# Reshaping a minibinder for a MerR-type domain

The target is an HTH merR-type domain-containing protein from Sutterella sp., and the starting design is a helical minibinder of 66 residues.

Target sequence: MRIGELAKHAGVPVETVRFYEAKGLLQAPVRLANNYRSYGPRHLARLHFIRHCRNLDIPLADIAALVSFDPTNGEDAEKIHGLIERQIGNIDTRIAELETLRGHLHDLLGRCHGHHSGQKCGVICGLEQCAPGLCEHCEHRLDR

Starting binder: GRVFETAEEAFNYMDDLEAQLSEADRAEMKAREAAILDEYFRTGDMDEFLRKMGAMTDYFEEMLAQ

A model of the two together, with the target as the first chain:
């Protein structure tokens, strides 16, 4: 298939496909007798793999190590194991940050439940508390 | 010079052009493309990317005409 069709099936921009090819992340296409690039199922599978890795915040350099992995090389196996453990740690950190953010958003929603109908919104008041000592409406919160 | 409207247009035009180039000229065009792509992924400037792709293809098209 041509690059436009490959990109459409993979759900990525065509310039991203060519960028991955240039970086050695995507296998070189087959050259037809007329010298045109032809992409096949293995290219689509690789793009799905790269997209999955990127969704997990794996850096391109680490993806390059994954796609060049040699199962007969014990050193490569240790590098891949270390890479995966590092990515799990990074993901755990991100989960904790998102849980904190979720908690803050839940607290803001709770403030709106208590005040409405022409009153100052508790969401706005809560957002204004980011600077301690500056919010006069929530003074009793600041003394703790 | 040539100005592409989309990246897909540019890459399809490059494939047609590459089919006519020598192996050495294809290697040079691939190296220039790689540099243009690196810059685009650093800057995010699609208009600059399309302009540079057009200038590059104009250069190689002129070489074929000689």
């Amino acid at each position: 298939m041509r690059i436009g069709e490959l990109a459409k099936h993979a759900g990525v921009p065509v310039e991203t496909v060519r960028f991955y090819e240039a970086k050695g992340l995507l296998q070189a296409p087959v050259r037809l007798a007329n010298n045109y690039r032809s992409y096949g199922p293995r290219h689509l599978a690789r793009l799905h793999f790269i997209r999955h890795c990127r969704n997990l915040d794996i850096p391109l350099a680490d993806i390059a190590a994954l796609v060049s992995f040699d199962p007969t090389n014990g050193e490569d196996a240790e590098k891949i194991h270390g890479l995966i453990e590092r990515q799990i740690g990074n993901i755990d950190t991100r989960i904790a940050e998102l849980e904190t953010l979720r908690g803050h958003l839940h607290d803001l929603l709770g403030r709106c439940h208590g005040h409405h109908s022409g009153q100052k919104c508790g969401v706005i008041c809560g957002l204004e508390q980011c600077a301690p000592g500056l919010c006069e409406h929530c003074e009793h919160r600041l003394d703790r | 010079g040539r100005v592409f409207e989309t990246a897909e247009e540019a890459f399809n035009y490059m494939d047609d052009l590459e089919a006519q180039l020598s192996e050495a000229d294809r290697a040079e065009m691939k190296a220039r493309e790689a540099a243009i792509l690196d810059e685009y992924f650093r800057t995010g400037d699609m208009d600059e990317f399309l302009r540079k792709m057009g200038a590059m293809t104009d250069y190689f098209e002129e070489m074929l005409a000689q």

Every structure and binding effect described here is predicted by computer; none was measured in a laboratory.

The binder leans on the target mainly with its first two helices. On helix 1, Phe11 rests against target Val14, Glu15 and Arg18, while Glu8 lies on target Gly4 and Val14. Further along, binder Asp15 forms a salt bridge with target Arg37, Asp16 hydrogen-bonds to target Tyr36, and Glu18 pairs with target Arg31 and Arg37.

On helix 2, Leu37, Tyr40 and Phe41 together cover the target surface around Glu15 and Phe19. Binder Glu33 and Asp38 pair with target Arg18 and Lys23, respectively. Ala7 on helix 1 and Met46 on helix 3 also reach target Glu15.

Each round makes substitutions in the best binder so far, the incumbent, and is judged against it.

## Round 1: F11L

F11L is predicted to be tolerated, with no clear gain, so the incumbent stays. Leucine meets the same target residues as phenylalanine, Val14, Glu15 and Arg18, although binder Met46 slips off target Glu15. This suggests that a nonpolar side chain can serve here without being aromatic.

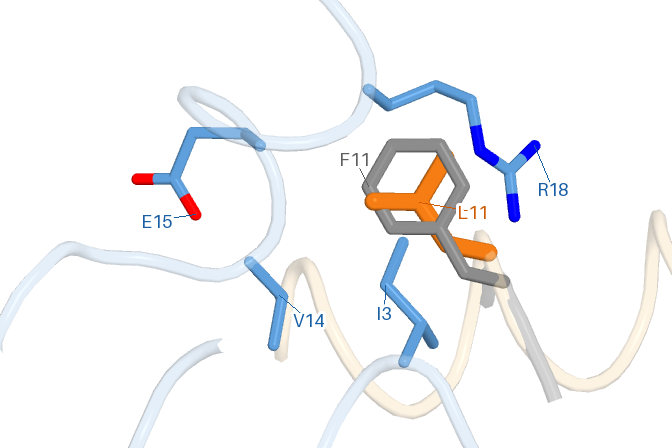
F11L, with the old side chain in gray, the new one in orange, and target Ile3, Val14, Glu15 and Arg18 in blue. These views use one predicted model apiece and draw its polar contacts as dashes; the description keeps to bonds found in a majority of the models.

## Round 2: M14A

With M14A, predicted affinity rises, and the variant becomes the incumbent. The helix 1 methionine only grazes target Arg18, and alanine makes no lasting contact. The gains lie elsewhere: binder Asn12 forms a backbone hydrogen bond with target Arg2, binder Asp16 pairs with that same arginine, and binder Ala19 settles on target Tyr36. Binder Met46 loses target Glu15. Removing bulk may let helix 1 seat more comfortably.

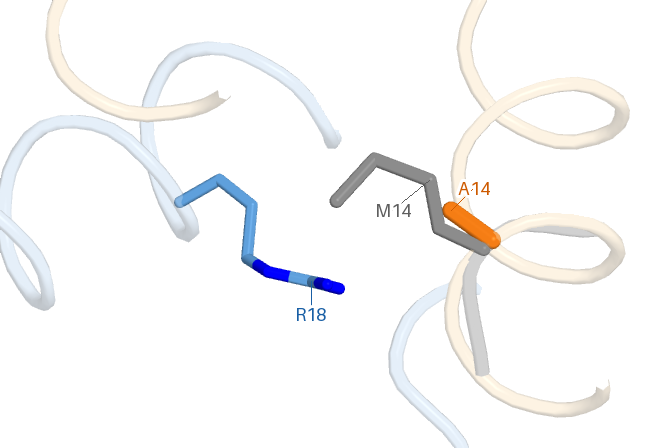
M14A beside target Arg18.

## Round 3: F11Y and A34L

Together, F11Y and A34L are predicted to be damaging and are dropped. Tyrosine keeps the phenylalanine's partners, and Leu34 on helix 2 presses against target Ala22, which alanine hardly reaches. However, target Arg18 loses its salt bridge to binder Asp15 and its packing against binder Glu33. Either substitution could be responsible.

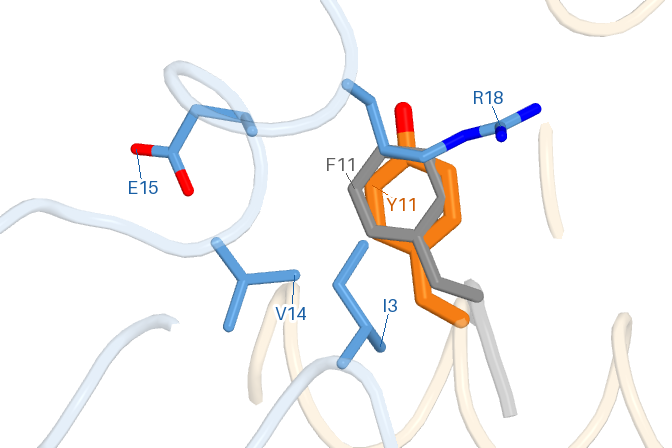
F11Y among target Ile3, Val14, Glu15 and Arg18.

## Round 4: F11W

F11W makes predicted affinity fall sharply. Tryptophan still touches target Val14, Glu15 and Arg18, and binder Asp16 gains a hydrogen bond to target Tyr36. But binder Glu8 leaves target Val14, Asn12 loses its bond to target Arg2, and Glu33 stops packing against target Arg18. The larger ring probably nudges its neighbours out of place.

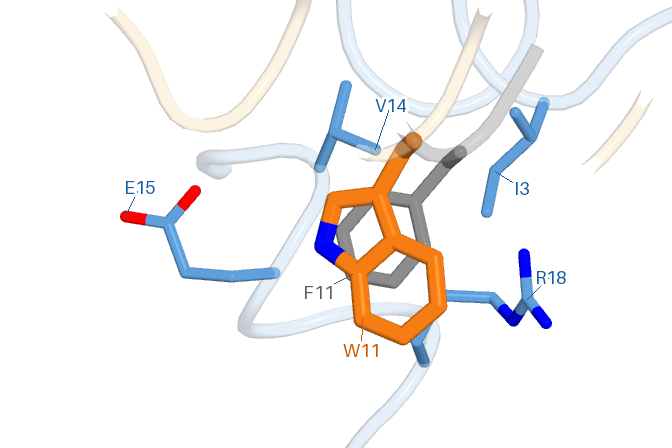
F11W with target Ile3, Val14, Glu15 and Arg18.

## Round 5: E8N and A34R

The pairing of E8N and A34R is predicted to be severely damaging, and no reliable bound structure emerges. Asparagine shortens and neutralizes the side chain that lies on target Gly4 and Val14. Arginine adds bulk and positive charge near target Ala22, on a face already rich in basic residues. Their effects cannot be separated.

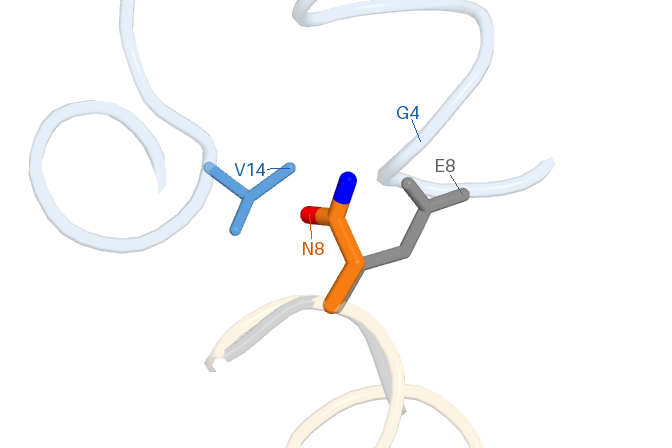
E8N laid onto the earlier design's pose, near target Gly4 and Val14.

## Round 6: E18D and D38W

With E18D and D38W, predicted affinity falls steeply, and the binder's placement becomes uncertain. Aspartate at 18 keeps the charge but may be too short to reach target Arg31 and Arg37. Tryptophan at 38 removes the acid that pairs with target Lys23. Either change, or both, could explain the fall.

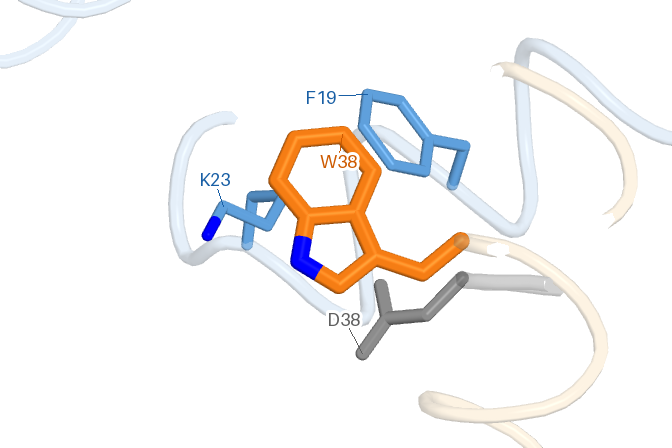
D38W next to target Phe19 and Lys23.

## Round 7: K30Q and L50K

K30Q with L50K is predicted to be advantageous, and both join M14A in the incumbent. On helix 2, Lys30 only brushes target Arg37, and glutamine similarly brushes target Arg31 and Arg37. Position 50, on helix 3, has no persistent target contact before or after.

Elsewhere, binder Asp16 gains a hydrogen bond to target Tyr36, and Met46 returns to target Glu15. Removing a positive charge near arginines may ease repulsion, but the credit belongs to the pair.

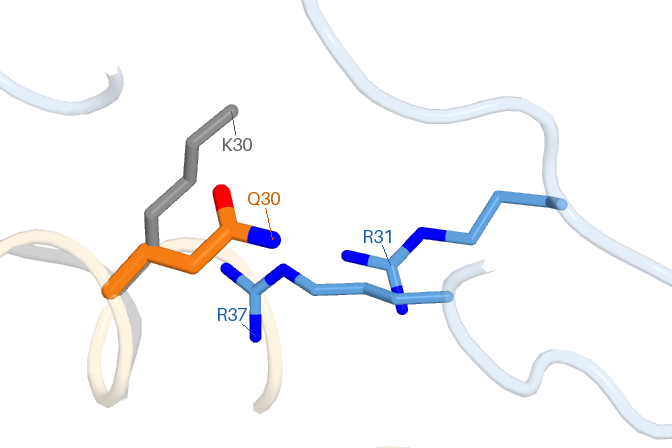
K30Q near target Arg31 and Arg37.

## Round 8: L37F

L37F is predicted to be highly damaging, leaving no dependable docked arrangement. In the incumbent, Leu37 nestles among target Glu15, Arg18 and Phe19. Phenylalanine is also hydrophobic, so the likely problem is shape: a broad, rigid ring may not fit where a branched chain does.

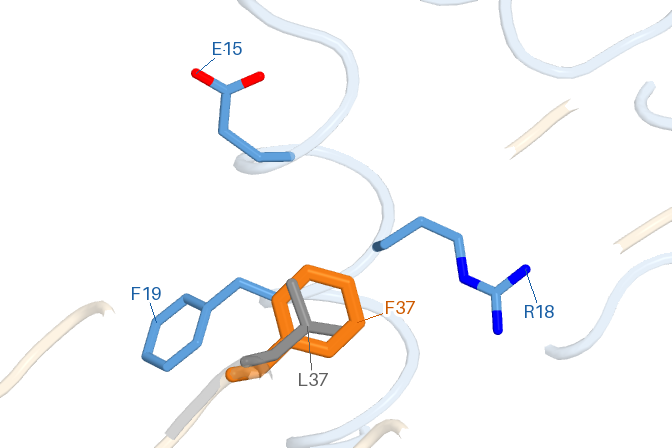
L37F with target Glu15, Arg18 and Phe19.

## Round 9: N12G and A19R

After N12G and A19R, predicted affinity falls a long way. Glycine gives up the asparagine's faint contact with target Arg2 and Ile3, and may loosen helix 1. Where Ala19 sits against target Asn35 and Tyr36, arginine lies on target Asn34 and Asn35 and hydrogen-bonds to the Asn34 backbone.

Meanwhile, binder Asp16 loses its polar links to target Arg2 and Tyr36, and Glu8 leaves target Gly4. The new bond apparently cannot make up for these losses.

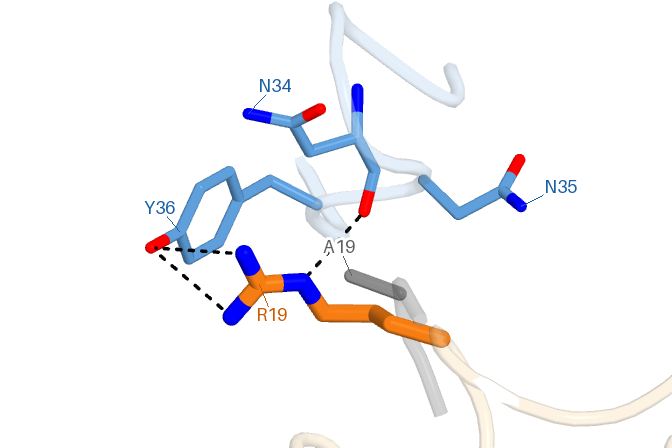
A19R beside target Asn34, Asn35 and Tyr36.

## Round 10: E8D and E33K

Combining E8D and E33K is predicted to be very damaging, and the binder cannot be placed with confidence. E8D shortens the acid on target Gly4 and Val14. E33K turns the salt-bridge partner of target Arg18 into a like charge, a plausible source of repulsion, though this round does not isolate it.

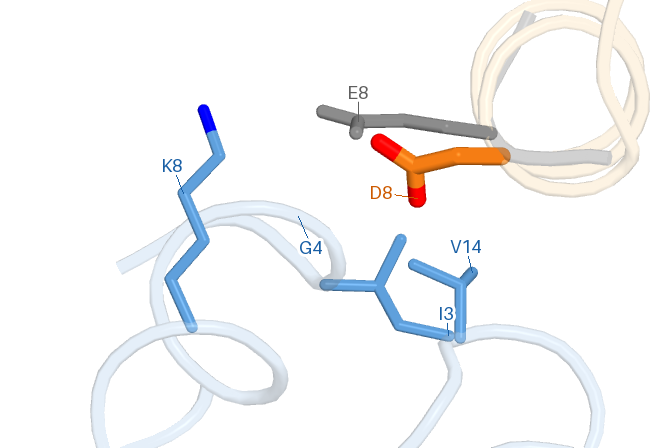
E8D overlaid on the earlier design's pose, with target Ile3, Gly4, Lys8 and Val14.

## Round 11: E33R and L37F

E33R plus L37F brings a large fall in predicted affinity, with no trustworthy pose. Both original side chains touch target Arg18, and arginine at 33 would be expected to repel it. Yet L37F alone already causes a large fall, so little can be concluded about E33R.

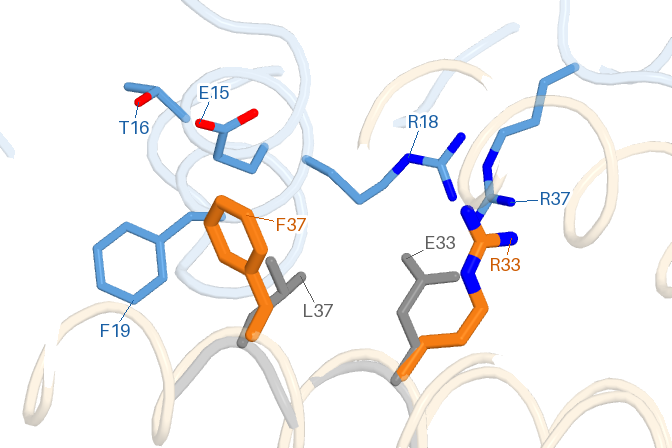
L37F and E33R laid onto the earlier design's pose, with target Glu15, Thr16, Arg18, Phe19 and Arg37.

## Round 12: F11Y

On its own, F11Y is predicted to be damaging. The ring still meets target Val14, Glu15 and Arg18, and binder Ala19 gains a backbone hydrogen bond with target Asn35. But binder Asp15 and Asp16 lose their salt bridges to target Arg18 and Arg2, respectively, and Glu8 leaves target Gly4. The added hydroxyl seems to make the side chain too long or too polar.

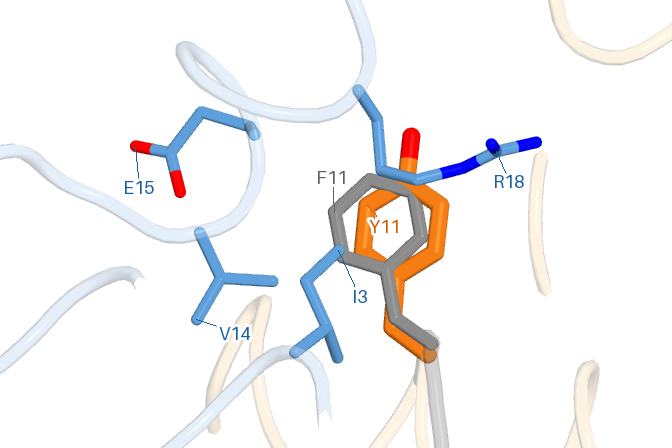
F11Y against target Ile3, Val14, Glu15 and Arg18.

## Round 13: E8D

E8D alone leaves predicted affinity about level and is not kept. The shorter acid holds on to target Val14 while losing target Gly4. That tolerance points to E33K as the likelier cause of the fall in round 10.

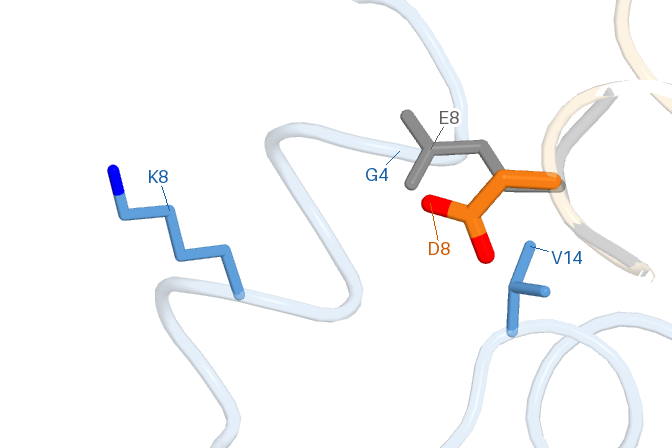
E8D near target Gly4, Lys8 and Val14.

## Round 14: D16Y and A34S

D16Y and A34S are predicted to be tolerated together, and the incumbent stands. Tyrosine still lies against target Tyr36, but lacks the aspartate's hydrogen bond to it and the salt bridge to target Arg2. Serine, like alanine, only skims target Ala22. A new backbone hydrogen bond between binder Ala19 and target Asn35 may offset the losses.

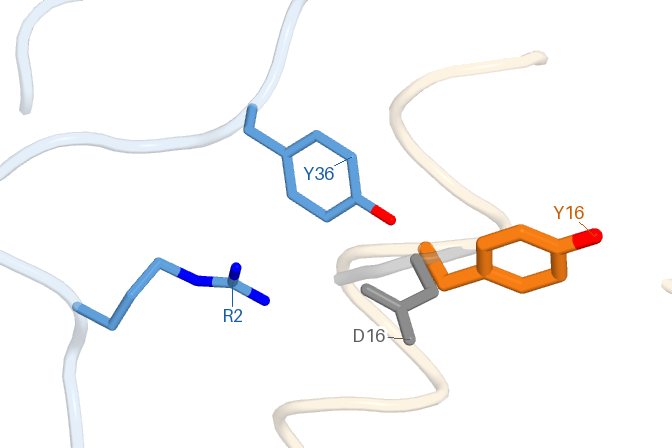
D16Y with target Arg2 and Tyr36.

## Round 15: E33A

With E33A, predicted affinity falls. Glutamate both packs against and pairs with target Arg18, whereas alanine makes no stable contact. Target Glu15 also trades binder Met46 for Ala7. This single substitution supports the idea that an acid at 33 contributes in its own right.

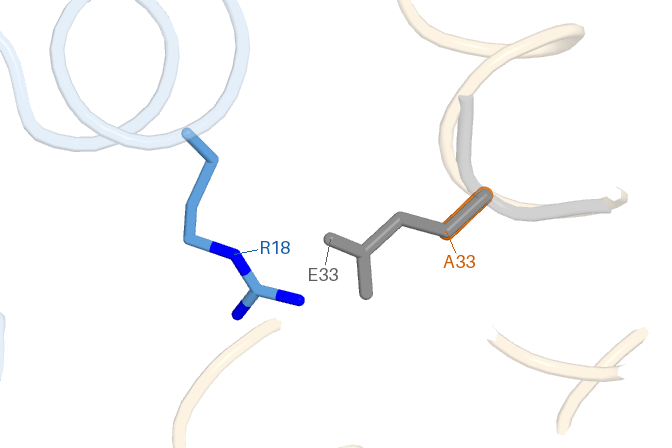
E33A opposite target Arg18.

## Round 16: F11D

F11D is predicted to be strongly damaging. Aspartate leaves target Glu15, touches target Ile3, Val14 and Arg18, and forms salt bridges with target Arg18 and Arg37. Binder Asp15 switches from target Arg18 to Arg2 and Arg31. Attractive as the new pairings look, they probably cannot repay the cost of putting a charge where a nonpolar ring was packed.

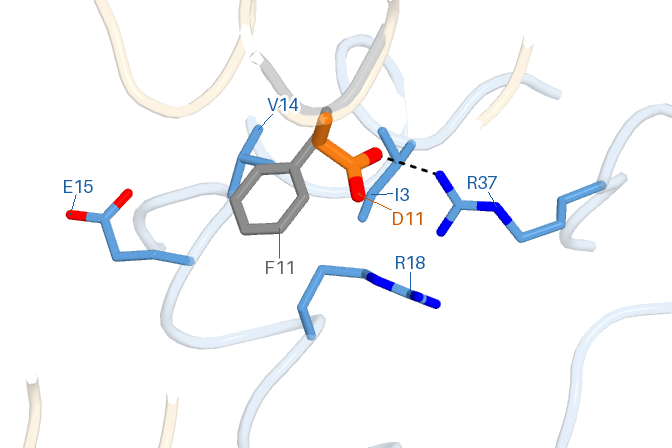
F11D among target Ile3, Val14, Glu15, Arg18 and Arg37.

## Round 17: E18L and A19R

Under E18L and A19R, predicted affinity falls heavily, and the complex has no well-defined arrangement. Leucine cannot form the glutamate's salt bridges with target Arg31 and Arg37, while arginine replaces the small residue on target Asn35 and Tyr36. Both make this stretch less negative, which may suit the basic surface poorly.

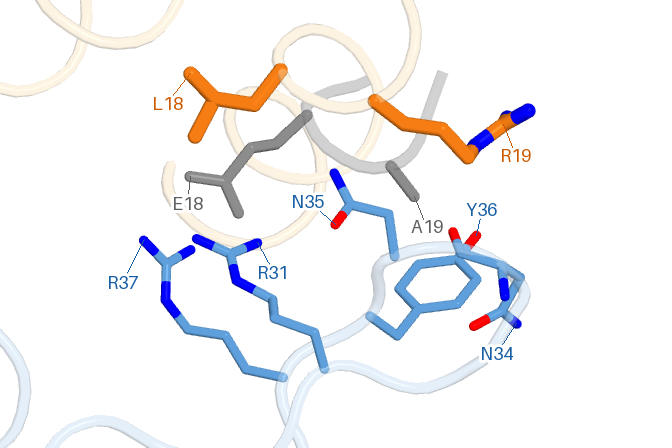
A19R and E18L with target Arg31, Asn34, Asn35, Tyr36 and Arg37.

## Round 18: D15E and R26L

D15E with R26L is predicted to be damaging. The longer acid abandons salt bridges with target Arg18 and Arg37 for one with target Arg2, lying along target Tyr36 and Arg37 and bonding to the latter's backbone. Binder Asp16 loses Arg2, perhaps through competition. On helix 2, Leu26 drops the arginine's light contact with target Arg31 and Asn35, and could share the blame.

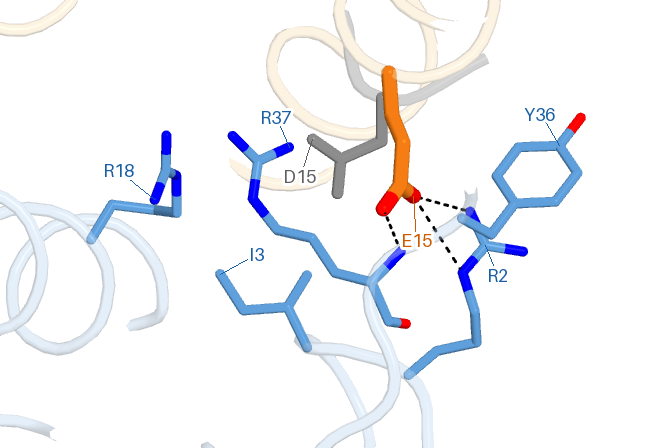
D15E amid target Arg2, Ile3, Arg18, Tyr36 and Arg37.

## Round 19: E8W and E18A

E8W and E18A together are predicted to be deeply damaging, with no credible bound pose. Tryptophan brings a large ring to the contact with target Gly4 and Val14, and alanine removes the acid facing target Arg31 and Arg37. Crowding and lost charge pairing are both possible causes.

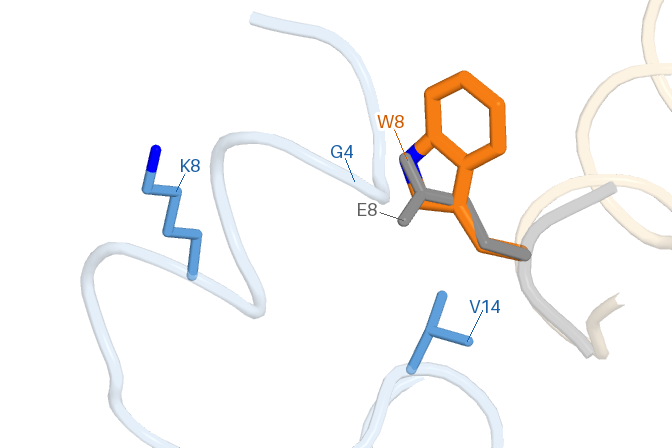
E8W beside target Gly4, Lys8 and Val14.

## The best design and what this target wants

The best design is the incumbent from round 7, carrying M14A, K30Q and L50K. Its predicted affinity is far above the starting binder's, and its interface is modelled with confidence.

Final binder: GRVFETAEEAFNYADDLEAQLSEADRAEMQAREAAILDEYFRTGDMDEFKRKMGAMTDYFEEMLAQ

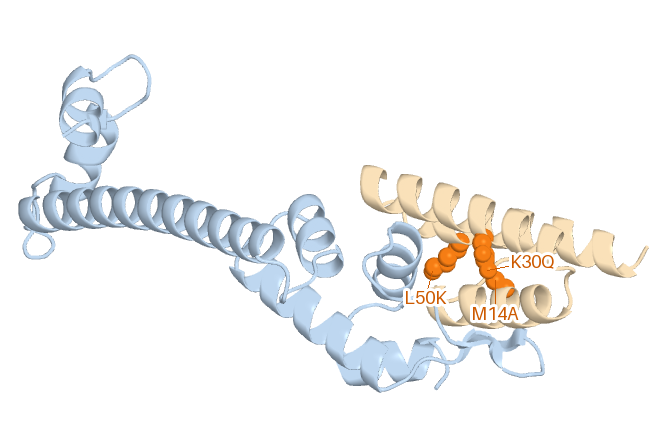
The final complex, with the target in pale blue, the binder in pale orange, and side chains that differ from the start as orange spheres.

The predictions favor a snug nonpolar centre over target Val14, Glu15, Arg18 and Phe19. Binder position 11 takes phenylalanine or leucine, while tyrosine, tryptophan and aspartate all do worse. Position 37 strongly prefers leucine to phenylalanine. Binder Tyr40, Phe41 and Met46 complete this patch but are untested.

Around that centre, they favor acids facing the target's basic residues. The evidence is most direct for binder Glu33, opposite target Arg18. Binder Asp15, Glu18 and Asp38 also look worth keeping, as does the small Ala19, though each is changed only alongside another position. There is more latitude at position 8, which accepts aspartate, and at 16, which accepts tyrosine in company with A34S.

The predicted gains come from positions that hardly meet the target: alanine at 14, and glutamine at 30 paired with lysine at 50. The predictions argue against extra bulk or polarity in the centre, against positive charges facing the target's arginines, and against trusting a new contact without checking which existing ones it displaces.